# Mutating a minibinder against an Rrf2 family regulator

The target is a bacterial Rrf2 family transcriptional regulator.

Target sequence: MHLGISRKTELALKAISVLSSTAAGQSVPGRELAEQIGTTTRFLPQVMKPLVNHKYATSSPGPSGGYRLAIDLIDTTLLQVIEAIEGPFDLGKCISTGGPCPDQASCALHIPWTRAKTAVLTELGSVMLDVMYQSSESEG

Starting binder sequence: SEEVQRALALFEKKYPKAFRKVMRKVRKEAKGKPFSLASIEGFRVQRRKDKKGRPLFHATIVLYDENGQLLAFLNAVSVDEDDEQ

This is the structural model for those sequences.
């Protein structure tokens, strides 16, 4: 099991940060966004497509087009962005079978695994993006 | 856990109307199935202000059924603090 986030999710969080710093109603051209988050214009659509599909961002075609933020950071959690990129975190799966746990009483892993899944949902589902980005703005 | 139950009791005592709004959302997510507060395994609430300076809460709740399956998950859902006179 890996608890790290993917490069795609990291770039998505950077993209949201860049878009949130842009004046309301203004788009960031894709070339500029790719440069600011440290990726290529070829890879950027793979990062942005899930955000657009979940209505966290919008895209506009054309020479004056680009991306705009479509969410309020005060109402969006870190978990929401992670799940938009990585897919839903499925707590119903048994670690050994990949499906519903067949016998909770005989599975020594059930209780500790359930507690770990609960902690992930509770912690990441409580981190609001506006607060998260404020913490990262300190000298560092 | 005891920490979760203490936090729930404190929230209910201090903000009973907001607590009821959160529980209504949990009940809706659970599709009307009954549940005990003791079955809530994850709970976090943060008091915030909206753009007009009015208080609101973001509540995160993780609730399992008797079979250990996720019955409800509130992902930082917003409820108003009730300021009715």
């Amino acid at each position: 099991m890996h608890l790290g986030i993917s490069r795609k999710t990291e770039l998505a969080l950077k993209a949201i940060s860049v878009l949130s710093s842009t004046a309301a109603g203004q788009s960031v051209p894709g070339r500029e966004l790719a440069e600011q988050i440290g990726t290529t214009t070829r890879f950027l659509p793979q990062v942005m497509k899930p955000l657009v599909n979940h209505k966290y961002a919008t895209s506009s075609p054309g020479p004056s087009g680009g991306y705009r933020l479509a969410i309020d950071l005060i109402d969006t959690t870190l978990l929401q962005v992670i799940e938009a990129i990585e897919g839903p975190f499925d707590l119903g799966k048994c670690i050994s079978t990949g499906g519903p746990c067949p016998d909770q009483a005989s599975c020594a892993l059930h209780i500790p695994w359930t507690r770990a899944k609960t902690a992930v949902l509770t912690e990441l589902g409580s981190v609001m993006l506006d607060v998260m980005y404020q913490s990262s703005e300190s000298e560092g | 856990s005891e920490e979760v139950q203490r936090a729930l009791a404190l929230f209910e005592k201090k903000y009973p109307k907001a607590f009821r709004k959160v529980m209504r959302k949990v009940r809706k997510e659970a599709k009307g199935k009954p549940f005990s507060l003791a079955s809530i395994e994850g709970f976090r609430v943060q008091r915030r202000k909206d753009k007009k300076g009015r208080p609101l809460f973001h509540a995160t709740i993780v609730l399992y059924d008797e079979n250990g399956q996720l019955l409800a998950f509130l992902n930082a859902v917003s409820v108003d603090e009730d300021d009715e006179q």

All structures and outcomes here are model predictions, untested by experiment.

## Round 1

Q: Binder V62, on strand 2, rests against target T118 and L121. In the model, does V62→A tighten or loosen the complex?

A: It loosens the modelled complex, and no reliable pose emerges. Alanine is probably too short to cover this helical patch.

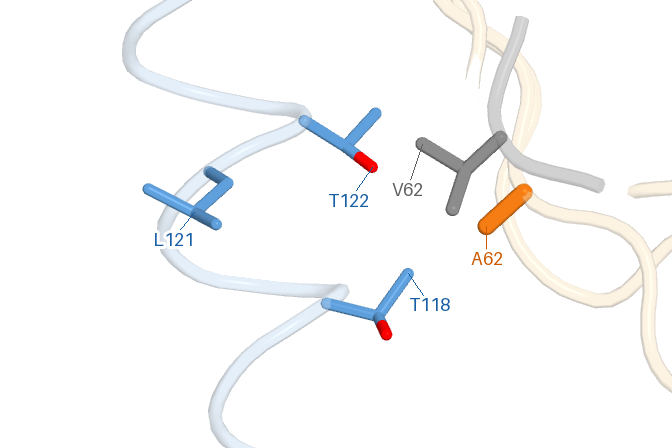
V62→A beside target T118, L121 and T122, with the old side chain gray, the new one orange and target residues blue. In every panel, a dashed line is a polar contact in that particular model; the text follows the consensus of the predictions, so the two can differ.

## Round 2

Q: Binder R48, on strand 1, lies against target I74 and forms a salt bridge with D130. What is the verdict on R48→M: tighter, looser or the same predicted binding?

A: Looser, with an uncertain pose. Methionine keeps a long nonpolar chain but cannot pair with aspartate, so the charge probably matters.

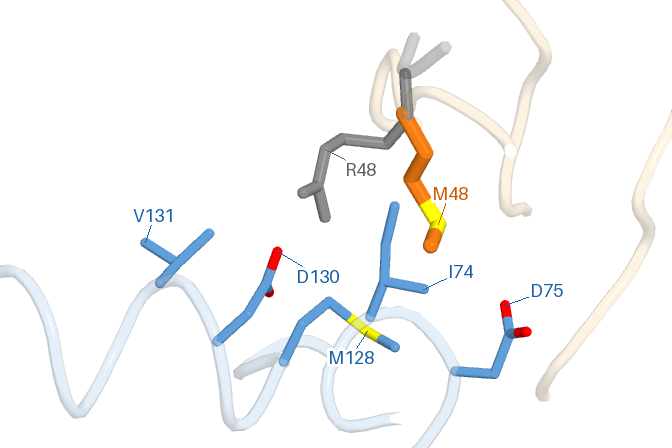
R48→M, overlaid on the earlier pose, near target I74, M128 and D130.

## Round 3

Q: Binder F43, on strand 1, only grazes target T122. Plainly, does F43→Y help or harm predicted binding?

A: It harms it greatly, leaving no trustworthy pose. So light a contact does not explain this; the added hydroxyl may disturb the binder's own fold.

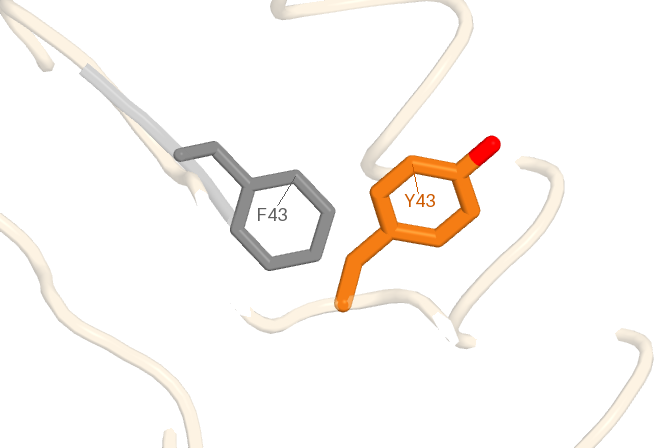
F43→Y, overlaid on the earlier pose, with no target residue close enough to draw.

## Round 4

Q: Binder A76, on strand 3, sits against target M128. Quick check on A76→F: predicted gain, loss or wash?

A: Loss. The model cannot place the binder with confidence, perhaps because a phenyl ring crowds a spot that fits a methyl group.

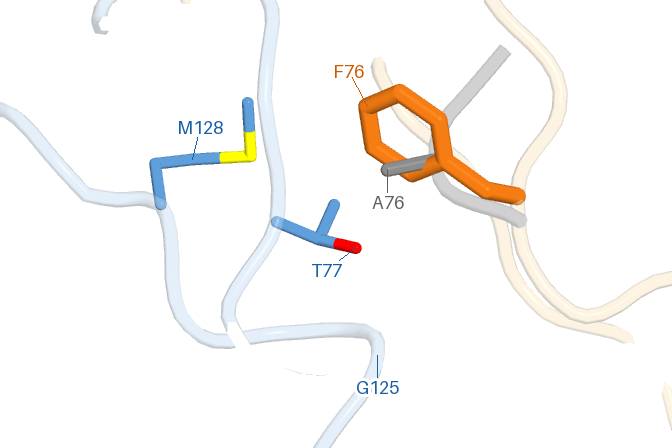
A76→F beside target T77, G125 and M128.

## Round 5

Q: Binder Y64, on strand 2, contacts target L91 and T114 and hydrogen-bonds to T118. Does Y64→L help or hurt in the model?

A: It hurts, and the pose becomes doubtful. Leucine cannot make that hydrogen bond, which this version of the interface may need.

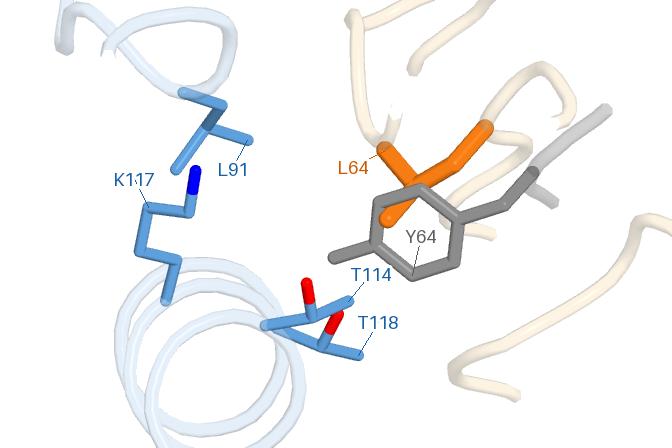
Y64→L among target L91, T114, K117 and T118.

## Round 6

Q: Binder N75, on strand 3, hydrogen-bonds to target T77. Is N75→S a predicted upgrade?

A: Yes, and it enters the working design. Serine keeps the T77 bond and adds another to the backbone of target G125. Binder A76 also bonds to G125, backbone to backbone, and binder K51 meets target D72, though binder N67 loses its bond to target Q104. The shorter side chain probably lets the strand settle closer.

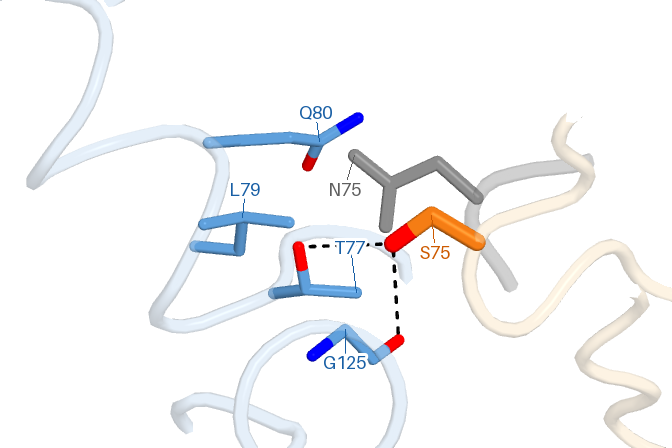
N75→S beside target T77, Q80 and G125.

## Round 7

Q: Binder K51, in a loop, leans on target D72 and forms a salt bridge with it. Does K51→R tighten or loosen the modelled complex?

A: Neither; it is about the same, so K51 stays. Arginine keeps the salt bridge, suggesting that either positive side chain serves.

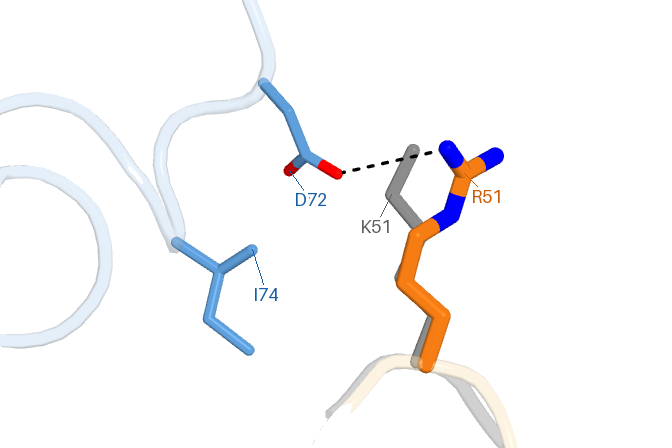
K51→R near target D72 and I74.

## Round 8

Q: Binder R44, on strand 1, touches target T122 and pairs with E123, while binder V62 covers target T118 and L121. What is the verdict on R44→A + V62→N: tighter, looser or the same predicted binding?

A: Much looser, with no dependable pose. The pair removes a salt bridge and puts a polar amide against leucine; either could be responsible.

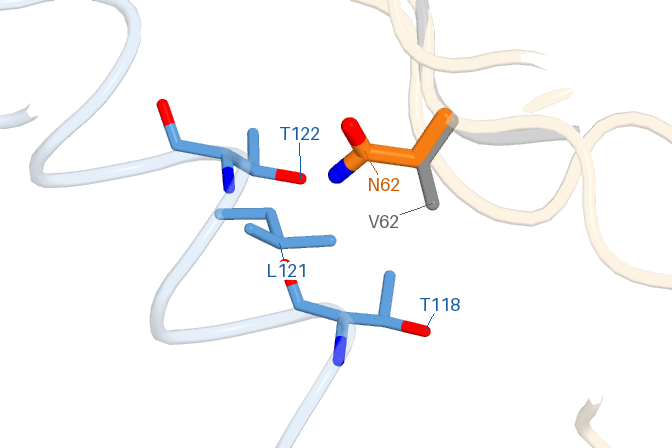
V62→N, overlaid on the earlier pose, beside target T118, L121 and T122.

## Round 9

Q: Binder Y64 now lies against target T114 and K117, still bonded to T118. Plainly, does Y64→M help or harm predicted binding?

A: It harms it. Methionine only brushes target K117, T118 and L121. Despite some new contacts elsewhere, binder S75 and A76 lose their hydrogen bonds to the target, so tyrosine may be steadying the strands at this stage.

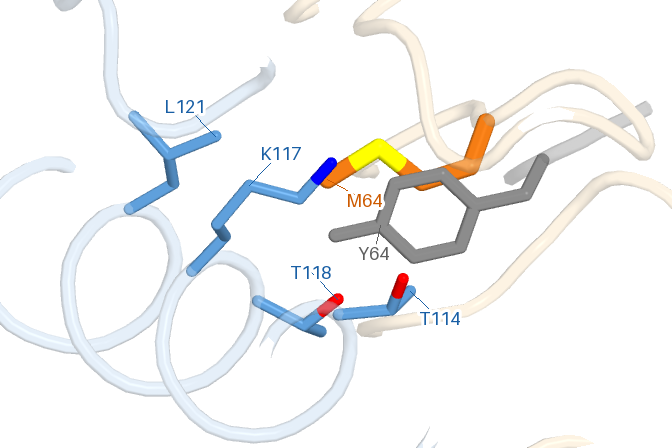
Y64→M among target T114, K117, T118 and L121.

## Round 10

Q: Binder L71, on strand 3, has no lasting contact with the target. Quick check on L71→R: predicted gain, loss or wash?

A: Gain, and it joins the working design. Arginine reaches target P88, and binder R48 and L56 settle against target I74, while binder K51 fits less closely against target D72. Extra length probably helps, as may positive charge near target E83.

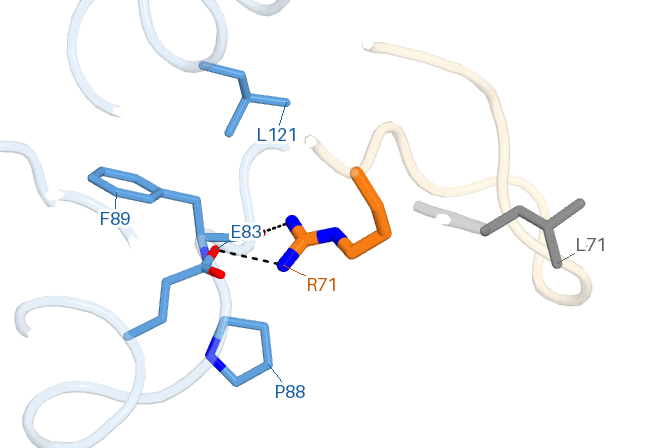
L71→R, with the old binder overlaid on the new pose, near target E83, P88 and F89.

## Round 11

Q: Binder Y64 by now only skims target H110 and T114, and binder Q69, on strand 3, skims target D90 and L91. Does Y64→N + Q69→N help or hurt in the model?

A: It helps, and both are kept. N64 makes no persistent contact, and N69 lightly touches target D90 and K93. Binder H58 gains a hydrogen bond to target D75, and the backbone of binder N67 bonds to target K93. Tyrosine may have become dispensable once its T118 bond was gone, but neither mutation can be credited alone.

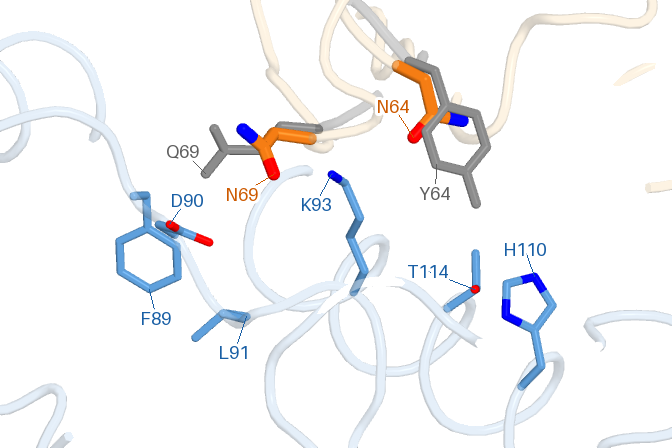
Y64→N + Q69→N near target D90, L91, K93, H110 and T114.

## Round 12

Q: On strand 2, binder H58 contacts target I74 and M128 and hydrogen-bonds to D75 and the I74 backbone. Binder T60 rests on target G125, bonding to its backbone and to S126. Is H58→V + T60→R a predicted upgrade?

A: No, a large downgrade, without a credible pose. Valine cannot make histidine's bonds, and arginine is probably too bulky for threonine's place, though the two effects cannot be separated.

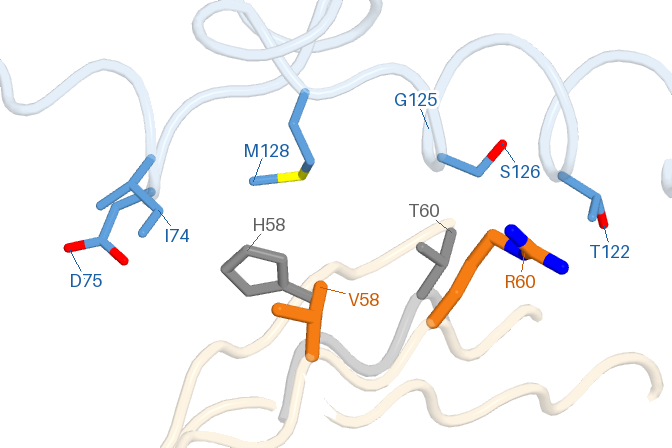
H58→V + T60→R among target I74, D75, G125, S126 and M128.

## Round 13

Q: Binder E41, on strand 1, grazes target T114 and T118. Binder R71 now forms a salt bridge with target E83 besides touching P88. Does E41→S + R71→K tighten or loosen the modelled complex?

A: It loosens it. S41 just brushes target T118, and K71 just brushes L121. Binder N67 and A72 lose hold of target K93 and L121, respectively. Lysine's failure to reach E83 and P88 is a plausible cause, though E41→S may contribute.

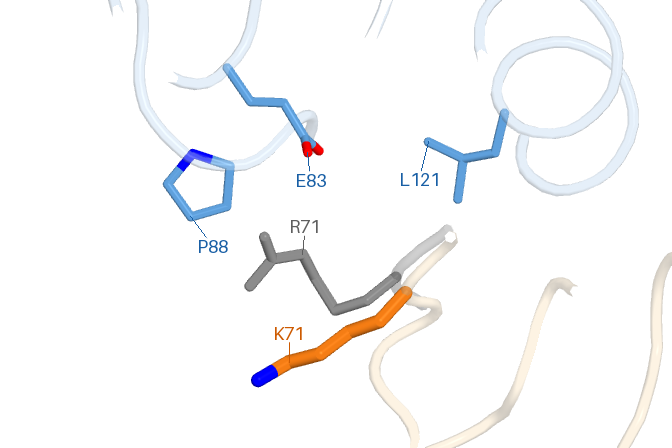
R71→K near target E83, P88 and L121.

## Round 14

Q: Binder R71 again starts against target E83 and P88. What is the verdict on R71→V: tighter, looser or the same predicted binding?

A: Far looser. Valine finds no stable contact, and the binder shifts. Binder N64, N67 and N69 make new hydrogen bonds, but those to target D75 and K93 vanish. This lone mutation suggests that arginine's reach and charge anchor the pose.

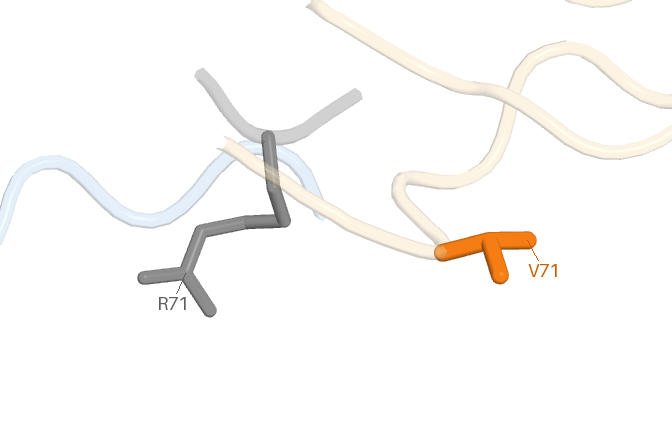
R71→V, with the old binder overlaid on the new pose and no target residue close enough to draw.

## Round 15

Q: Binder E41 lightly touches target T114 and T118, and binder R44 contacts target T122 and pairs with E123. Plainly, does E41→R + R44→N help or harm predicted binding?

A: It harms it greatly. R41 settles against target T114 and N44 against S126, but the E123 salt bridge is gone, as are hydrogen bonds from binder H58, T60 and N67. Losing R44's charge would fit round 8 too, but neither round isolates it.

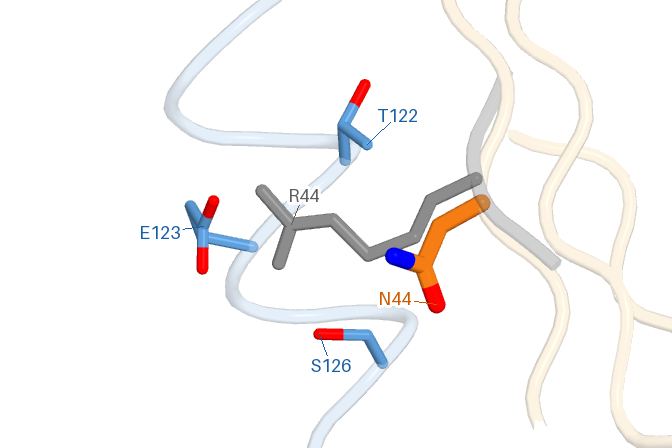
R44→N beside target T122, E123 and S126.

## Round 16

Q: Binder R48 contacts target I74 and pairs with D130, while binder L74, on strand 3, lies across target D75, T77 and M128. Quick check on R48→K + L74→Y: predicted gain, loss or wash?

A: A large loss. Y74 keeps leucine's contacts and adds target Q80, but K48 merely skims target M128, D130 and V131, and binder H58 loses its bond to target D75. The missing salt bridge echoes round 2, although tyrosine's bulk may share the blame.

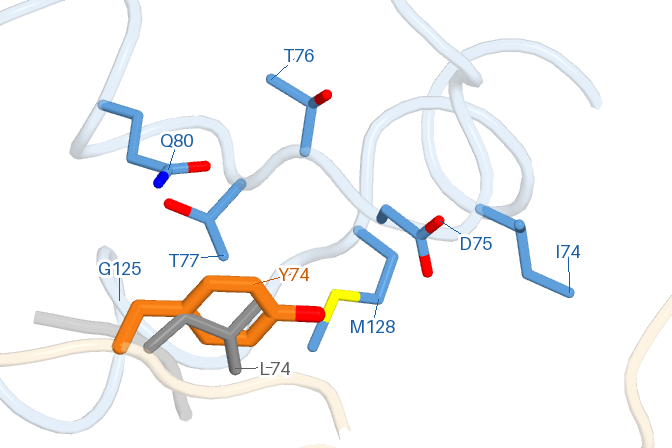
L74→Y among target D75, T77, Q80 and M128.

## What this target wants from a binder

The best design is that of round 11, carrying Y64→N + Q69→N + L71→R + N75→S. It fares far better than the start in the model, with a confidently predicted interface.

Final binder sequence: SEEVQRALALFEKKYPKAFRKVMRKVRKEAKGKPFSLASIEGFRVQRRKDKKGRPLFHATIVLNDENGNLRAFLSAVSVDEDDEQ

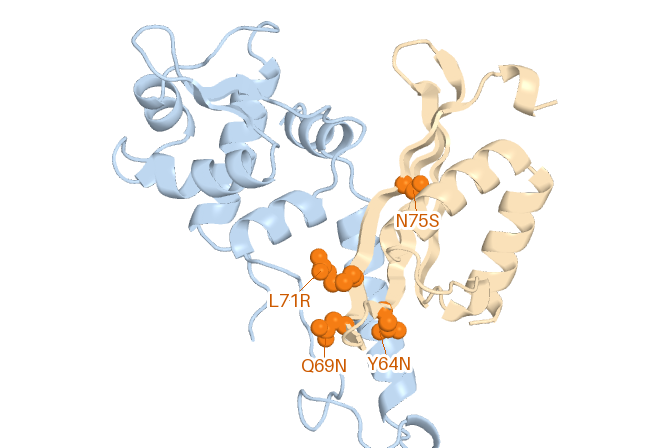
The final complex, with the target pale blue, the binder pale orange and the changed side chains as orange spheres.

The predictions favor arginines facing the target's acidic residues: binder R71 with E83, R48 with D130 and, less certainly, R44 with E123. Lysine and arginine serve about equally at binder position 51, opposite target D72.

Between these, they favor close-fitting side chains: nonpolar V62 over target T118 and L121, a small residue at binder position 76, and serine at 75, near target T77 and G125. Binder H58 and T60 supply hydrogen bonds to target I74, D75, G125 and S126, though they were only changed together. Position 64 depends on context: tyrosine beats leucine and methionine while it bonds to target T118, but later gives way to asparagine, alongside Q69→N.

The predictions argue against removing those arginines, shrinking V62, putting a bulky ring at 76, or assuming that a residue with little target contact, such as binder F43, is free to change.